A lysine on one of the target's strands stood out in this site because both chains of the starting antibody reached it, the heavy chain with a salt bridge and the light chain with an aromatic ring. The target was a lipocalin-like domain-containing protein from Flavobacterium, and the binder was an antibody Fv.

Target sequence: MKKIGLLLFVLLLISCHSNVKKEDVTKLNGYWEIKQVKFSTGKTKDYKVNETIDYFELKDKHGFRQKVMPQFDGKFQTNGIRENIKVIEKNNAVFIEYNTKFGKWKEEIITIDDSTLVLKNKEKIEYTYKKFKPFSFK

Starting design: VH: EVQLQQSGPVLVKPGASVKISCKASGYEFAVDYAHWVRQSNGKSLEWIGRIIPEDLSISYKHNFKDKASLTVDKSSSTAYMELHSLTSEDSAVYYCARDNLEYWGQGTTLTVSS VL: QAVVTQESALTTSPGETVTLTCRSSTGALASSRSLNWVQEKPDHLFTGLIAGATDRNPGVPARFSGSLIGDKAALTITGAQTEDEAIYFCALFWNFLVVFGGGTKLTVL

Co-folded model of the target and the binder:
């Protein structure tokens, strides 16, 4: 009974870590607001208020990430800095590779859908984002 | 417990440069902005700039662009501010602060004297 | 450049409700994510009280509240205490910059 319960629990964990496919990567496009960071220790930092959010633009697995500030008029301010990105697939996992003047690093896409993005770096830190809709003023 | 421990007071002559440190503990340094702020003669605060270690994005207030250089060392969770070409008008207490300005260092007194 | 304006000084008494205000030259403060309140106590003890105009930081007493009133951000202390005697700054996050107000000296007599 314990062995069957443990096996089912391990199988459920594997199922909950569904493989991200390369065709899902188009959902990366748009604005994302950080909501939580989970550290390798299991501790978390929750975000309530962010003055900046992340903008991703991706075309044919190449593009950039850019920090932007939402404005009162529904526009976004930028500081003109873009981080070049490339999406790669290896061993049924999908990664975002960043290439900047300060170095290269990568993050695994753990979850991506229309509302949620979870990224994990090599230090096992998980970043959870929610889709941010631009302000609409009519 | 979040702590920001700054380097000790500094006395220098005009024209010198100085590097002030801010060692962070109790939070994930790489994901948060580190701000630098000064207060002259116990008066209003002047924001100098901020840096985020994750991708080294930096913003400076315009009048500090040539005065200050912000850097970080992720391995030691330490933010640095180098101040250049110091004059007596740069004498102040300099602070580092976390992300949304919720936690501050104890301050570093800089005295520039002839 | 944005200019942030605060009262230079206010006086209150223990148990009273006092409201400090903050206005920006950039117009109305429509988004709660753009303004913070910081307290300076004697001997250069700085603590962030409010983020995003309304959100109390962890460990901040419930008597402190942040709000938007008309074209101003407000910090209200409901039932002021003698230890609340301090200088209070608002900080506006705008255009990848932070702009501090001049600070309000609160005296509690």

All structures and outcomes were computed, by predicting complexes and comparing their interfaces, and none was measured. Residues were numbered sequentially along each chain, with no antibody numbering scheme. Each trial edited the best design so far, called the template, and was compared with it.

At the start, that lysine, target Lys67, lay between heavy Asp55 in CDR-H2 and light Phe96 in CDR-L3. Other charge pairs joined heavy Asp32 and Asp99 to target Lys45, heavy Arg50 to target Glu51, and light Arg33 to target Glu33.

Trial 1 changed heavy aspartate 55 to asparagine and light arginine 33 to histidine, and the modelled interaction became much weaker. Heavy Asp55 had formed salt bridges with target Arg65 and Lys67 while resting against Trp105. Light Arg33, in CDR-L1, had paired with target Glu33 and hydrogen bonded to the backbone of target Asn50. Asparagine is neutral, and histidine is shorter than arginine and usually uncharged, so both chains probably lost charge pairing at once. The edited antibody could not be placed reliably on the target, and the share of each edit was unknown.

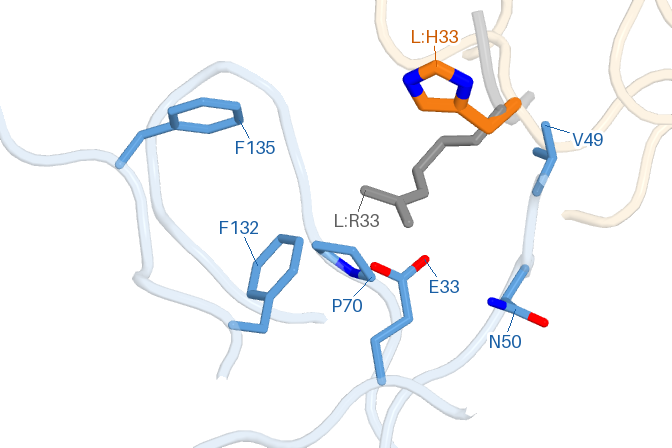
Light arginine 33 to histidine, with the old side chain in gray, the new one in orange, and target residues including Glu33, Asn50 and Pro70 in blue. Each close-up shows one of several predicted models, with close polar atoms joined by dashes; only those that persist from model to model count as bonds in the text.

In trial 2, heavy valine 31 to threonine was combined with light arginine 33 to aspartate, a pair expected to hurt badly. Heavy Val31, in CDR-H1, had only grazed target Tyr47 and Tyr127, and threonine offered a similar shape with a polar hydroxyl. The light edit reversed a charge that had been paired with target Glu33. Repulsion between the two acids was a plausible cause, but there was no dependable model of the complex to check, and the heavy edit could have contributed.

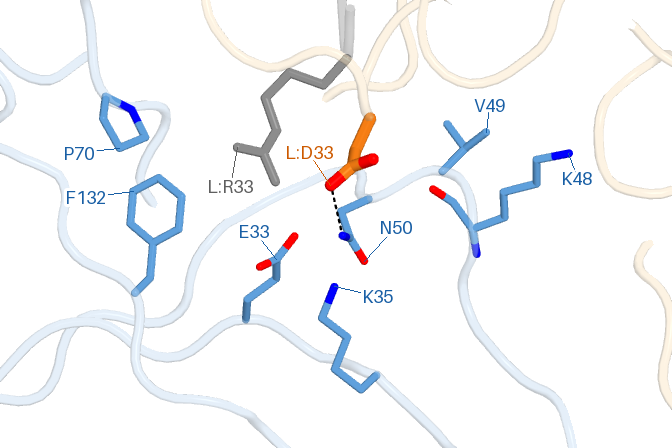
Light arginine 33 to aspartate, shown with target Glu33, Lys35, Asn50 and Pro70.

Trial 3 took heavy valine 31 to phenylalanine and heavy aspartate 32 to valine, which left the predicted interaction far weaker. Within CDR-H1, a large ring replaced a small side chain near target Tyr47 and Tyr127, and a hydrophobic group replaced the acid that had lain against target Lys45 in a salt bridge. Crowding, the loss of that charge pair, or both could have been responsible. The prediction gave no trustworthy arrangement of the complex to tell them apart.

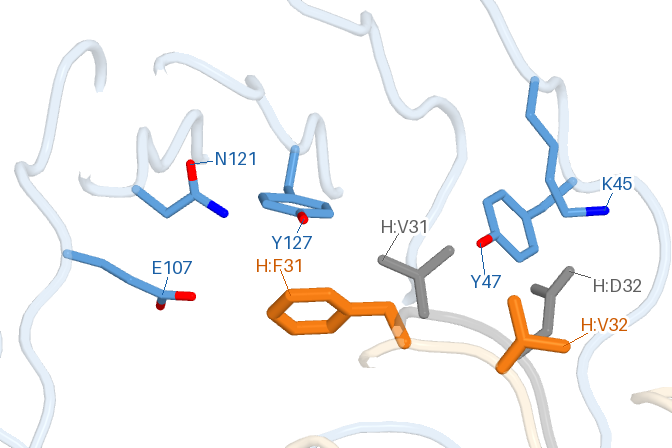
Heavy valine 31 to phenylalanine and aspartate 32 to valine, with target Lys45, Tyr47 and Tyr127.

Light phenylalanine 93 to histidine, the only edit in trial 4, was expected to hurt. In CDR-L3, Phe93 had packed against target Glu51. Histidine kept that contact and added a hydrogen bond to the same glutamate, so the contacts alone did not explain the decline. Possibly the larger, less polar ring filled the space better, and the new bond did not repay the cost of taking polar groups out of water. The starting design remained the template.

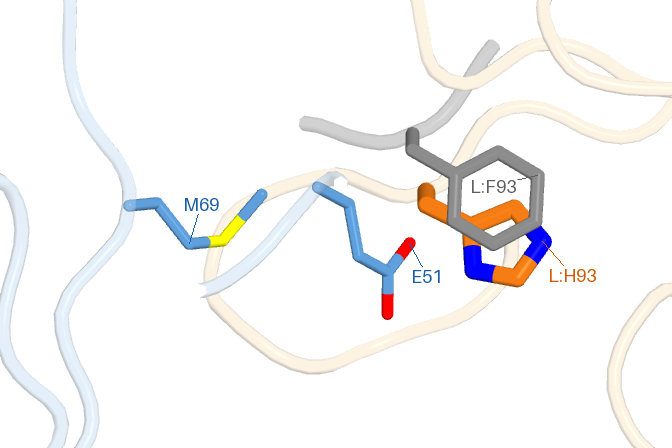
Light phenylalanine 93 to histidine, beside target Glu51 and Met69.

Trial 5 changed heavy glutamate 54 to arginine, and the modelled interaction grew stronger. This CDR-H2 glutamate had sat close to another acid, target Glu107. Arginine turned that pairing into a salt bridge, lay against target Tyr127 and hydrogen bonded to target Tyr129. Its long chain and positive, hydrogen-donating tip appeared to suit a patch made of an acid and aromatic rings. The gain came even though Arg54 was near the positive target Arg65 and heavy Asp32 lost its packing against target Lys45. Heavy Arg54 was carried forward in the new template.

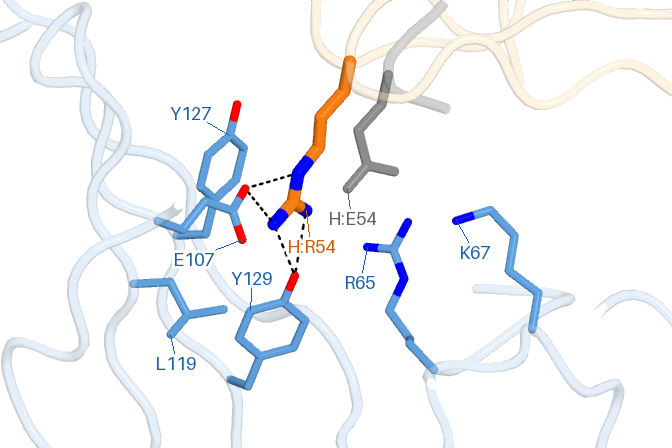
Heavy glutamate 54 to arginine, among target Arg65, Glu107, Tyr127 and Tyr129.

Heavy aspartate 55 to asparagine, made alone in trial 6, weakened the modelled interaction. Asparagine stayed against target Trp105 and formed a hydrogen bond with target Glu83, an acid that had been an awkward neighbour for the aspartate. Heavy Asp32 also regained its packing on target Lys45. However, the salt bridges to target Arg65 and Lys67 were gone. Because the two side chains are nearly the same shape, the result suggested that the negative charge was worth more than relief from the nearby acid.

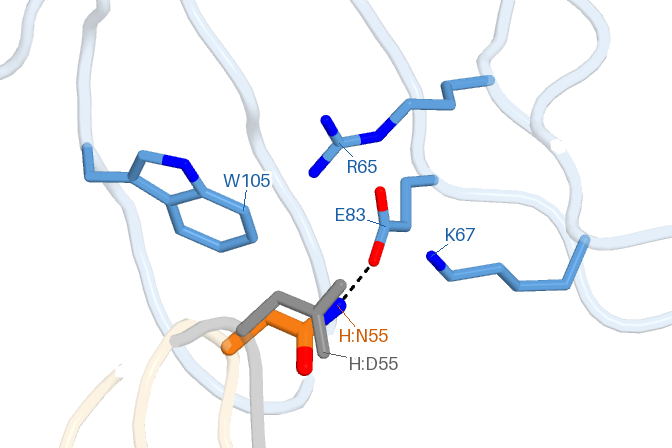
Heavy aspartate 55 to asparagine, with target Arg65, Lys67, Glu83 and Trp105.

In trial 7, heavy arginine 54 to aspartate made the predicted interaction much weaker. Aspartate found a hydrogen bond to target Tyr127, but gave up arginine's packing on that ring, its bond to target Tyr129 and its salt bridge with target Glu107. It also put a negative charge back beside Glu107. Together with the original glutamate, this indicated that acids were poorly suited to the position.

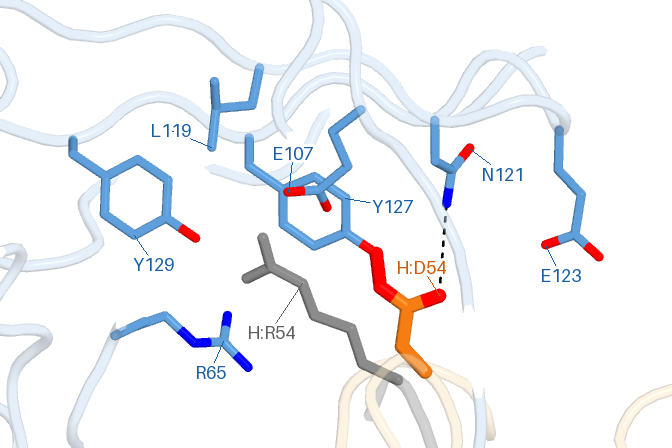
Heavy arginine 54 to aspartate, near target Glu107, Glu123, Tyr127 and Tyr129.

Trial 8 changed heavy arginine 54 to isoleucine, an edit expected to hurt. Isoleucine still leaned on target Tyr127, but its hydrocarbon side chain could neither pair with target Glu107 nor hydrogen bond to target Tyr129. The loss was smaller than with aspartate, consistent with a residue that kept some packing and brought no repulsive charge.

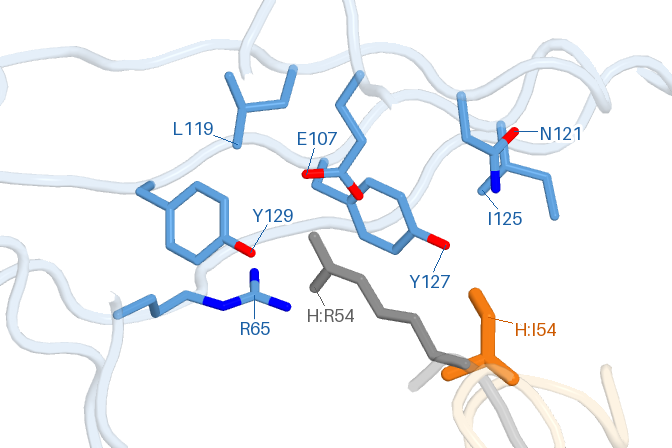
Heavy arginine 54 to isoleucine, with target Glu107, Ile125, Tyr127 and Tyr129.

With heavy arginine 54 to leucine and light tryptophan 94 to tyrosine in trial 9, the modelled interaction got weaker. Leucine, like isoleucine, retained only the packing against target Tyr127. In CDR-L3, light Trp94 had brushed target Met69 and Gln77, whereas tyrosine brushed only Gln77. New packing of heavy Asp32 on target Lys45 and of light Arg33 on target Pro70 did not make up the difference. The outcome fitted the loss of arginine's polar contacts, although the effect of the light edit could not be separated.

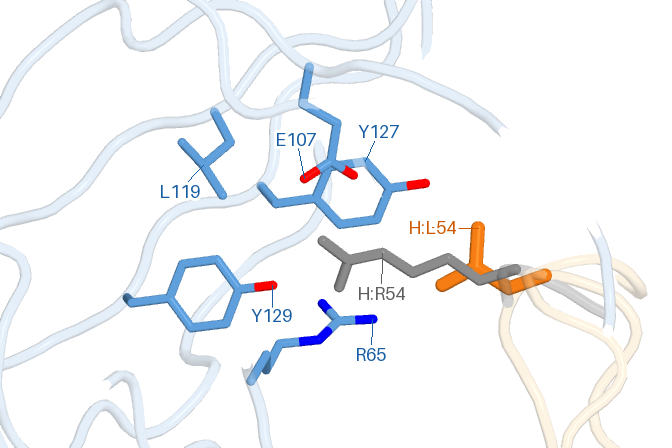
Heavy arginine 54 to leucine, alongside target Glu107, Leu119, Tyr127 and Tyr129.

Trial 10 paired heavy aspartate 55 to glutamine with light glycine 52 to aspartate, and the predicted interaction weakened sharply. Glutamine lay against target Arg65 and hydrogen bonded to Lys67, but lost the salt bridges to both and the contact with target Trp105. Light position 52, in CDR-L2, made only glancing contact with target Val49 before and after. Removing the heavy chain's charge probably mattered, as in trial 6. The larger drop might have reflected glutamine's extra length or the replacement of a flexible glycine by an acid.

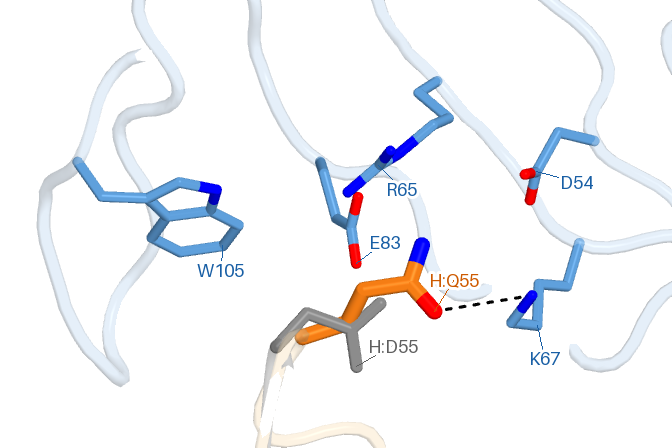
Heavy aspartate 55 to glutamine, among target Arg65, Lys67, Glu83 and Trp105.

Trial 11 combined heavy serine 57 to glutamate with light leucine 97 to glutamine, and together they were expected to help. Heavy Ser57, in CDR-H2, had already touched target Lys67. Glutamate kept that packing and added a salt bridge, giving the lysine another acidic partner beside heavy Asp55. Light position 97, in CDR-L3, had no consistent target contact with either side chain, though light Trp94 now settled against target Gln77. The salt bridge was the most visible explanation, but neither edit was tested alone. Both entered the template.

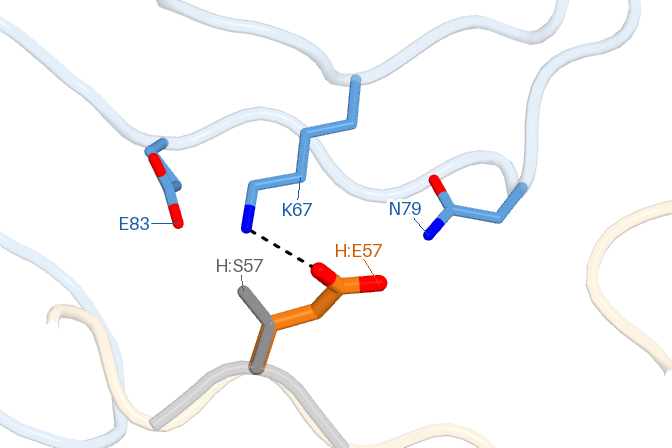
Heavy serine 57 to glutamate, with target Lys67, Asn79 and Glu83.

Heavy valine 31 to alanine and heavy arginine 54 to serine, made together in trial 12, gave a far weaker modelled interaction. In this template heavy Val31 rested on target Phe39. Alanine kept that contact, reached target Val37 and made a hydrogen bond through its own backbone to target Tyr47. Serine, by contrast, only skimmed target Tyr127 and lost arginine's links to target Glu107 and Tyr129. The contacts and the earlier trials pointed toward position 54, without clearing the alanine.

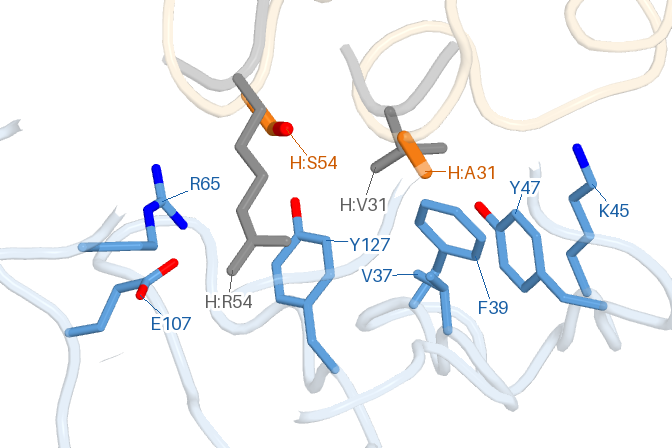
Heavy valine 31 to alanine and arginine 54 to serine, with target Val37, Phe39, Tyr47, Glu107 and Tyr127.

In trial 13, light asparagine 95 to glycine left the predicted interaction about the same. This CDR-L3 residue hydrogen bonded to target Gln77 through its backbone, and glycine preserved the bond. A main-chain contact can survive removal of the side chain if the loop holds its shape, which seemed to be the case here. The template kept Asn95.

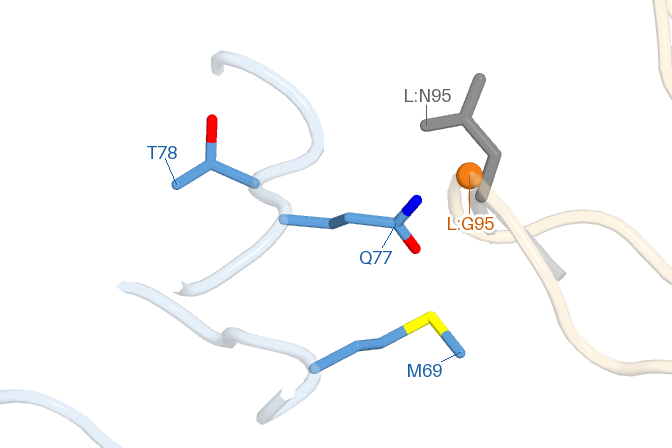
Light asparagine 95 to glycine, near target Met69, Gln77 and Thr78.

Trial 14 changed light valine 98 to tryptophan and strengthened the modelled interaction. Valine, at the end of CDR-L3, had made no lasting target contact, and tryptophan only just reached target Glu51. The clearer changes lay elsewhere. The backbone of heavy Val31 hydrogen bonded to target Tyr47, heavy Ile58 packed against target Phe102, and light Ala30 formed a backbone-to-backbone hydrogen bond with target Phe72. Meanwhile, target Gln77 lost its packing with light Trp94 and its bond to light Asn95. The bulky ring may have acted indirectly, by adjusting the loops or the seating of the two chains. Light Trp98 joined the template.

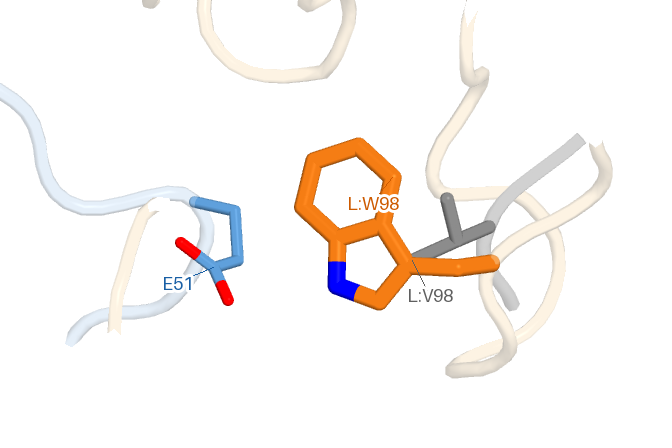
Light valine 98 to tryptophan, shown with target Glu51.

Heavy isoleucine 58 to alanine, in trial 15, made little difference to the modelled interaction. Shortening this CDR-H2 side chain reduced its packing against target Phe102 to a faint touch. Target Glu51 lost its salt bridge with heavy Arg50 but gained packing from light Trp98. These changes may have offset one another, or the isoleucine's contact may have been worth little. The edit was not kept.

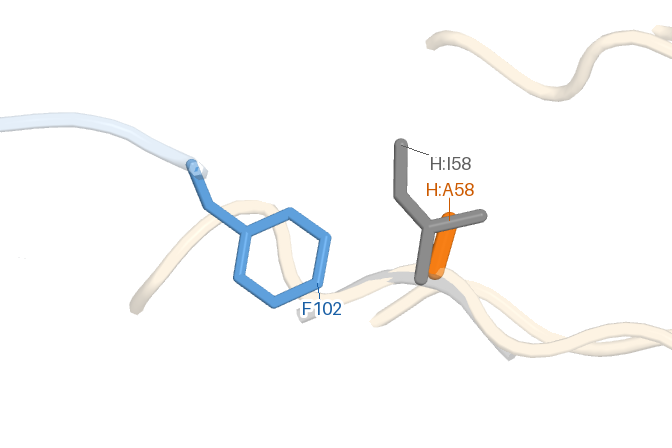
Heavy isoleucine 58 to alanine, beside target Phe102.

The best design overall was the template from trial 14. It carried heavy glutamate 54 to arginine, heavy serine 57 to glutamate, light leucine 97 to glutamine and light valine 98 to tryptophan. Its predicted interaction was far stronger than that of the starting design, and its interface was modelled with confidence.

Final design: VH: EVQLQQSGPVLVKPGASVKISCKASGYEFAVDYAHWVRQSNGKSLEWIGRIIPRDLEISYKHNFKDKASLTVDKSSSTAYMELHSLTSEDSAVYYCARDNLEYWGQGTTLTVSS VL: QAVVTQESALTTSPGETVTLTCRSSTGALASSRSLNWVQEKPDHLFTGLIAGATDRNPGVPARFSGSLIGDKAALTITGAQTEDEAIYFCALFWNFQWVFGGGTKLTVL

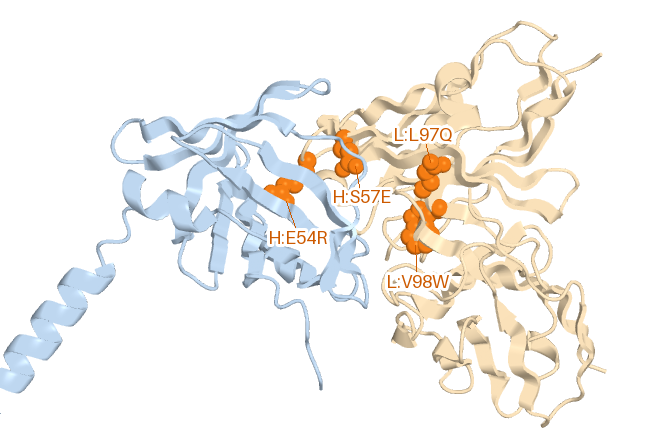
The whole final complex, with the target in pale blue, the binder in pale orange, and side chains that differ from the start as orange spheres.

Against this target, the predictions favored a CDR-H2 whose charges matched the surface residue by residue. Heavy position 54 did best with arginine, which reached target Glu107, Tyr127 and Tyr129 together. Heavy position 55 did best with aspartate, facing target Arg65 and Lys67. Glutamate at heavy 57 also paired with Lys67, though its benefit was seen only alongside light Gln97. In the light chain, the predictions preferred phenylalanine to histidine at 93, against target Glu51, Thr52 and Met69, and tryptophan to valine at 98.

Several other contacts carried the final model without having been tested singly. Light Phe96 spread its ring over the target surface around Lys67, Met69 and Gln77, and light Arg33 paired with target Glu33. Heavy Asp32 and Asp99 met target Lys45, heavy Val31 lay against target Phe39, Ile125 and Tyr127, and heavy Leu56 rested on target Phe102. Light 95 and heavy 58 tolerated smaller side chains. The predictions argued against acids or plain hydrophobic side chains at heavy 54 and neutral amides at heavy 55. On the less certain evidence of paired edits, they also favored avoiding serine at heavy 54 and keeping both the positive charge at light 33 and the small valine and acidic aspartate at heavy 31 and 32.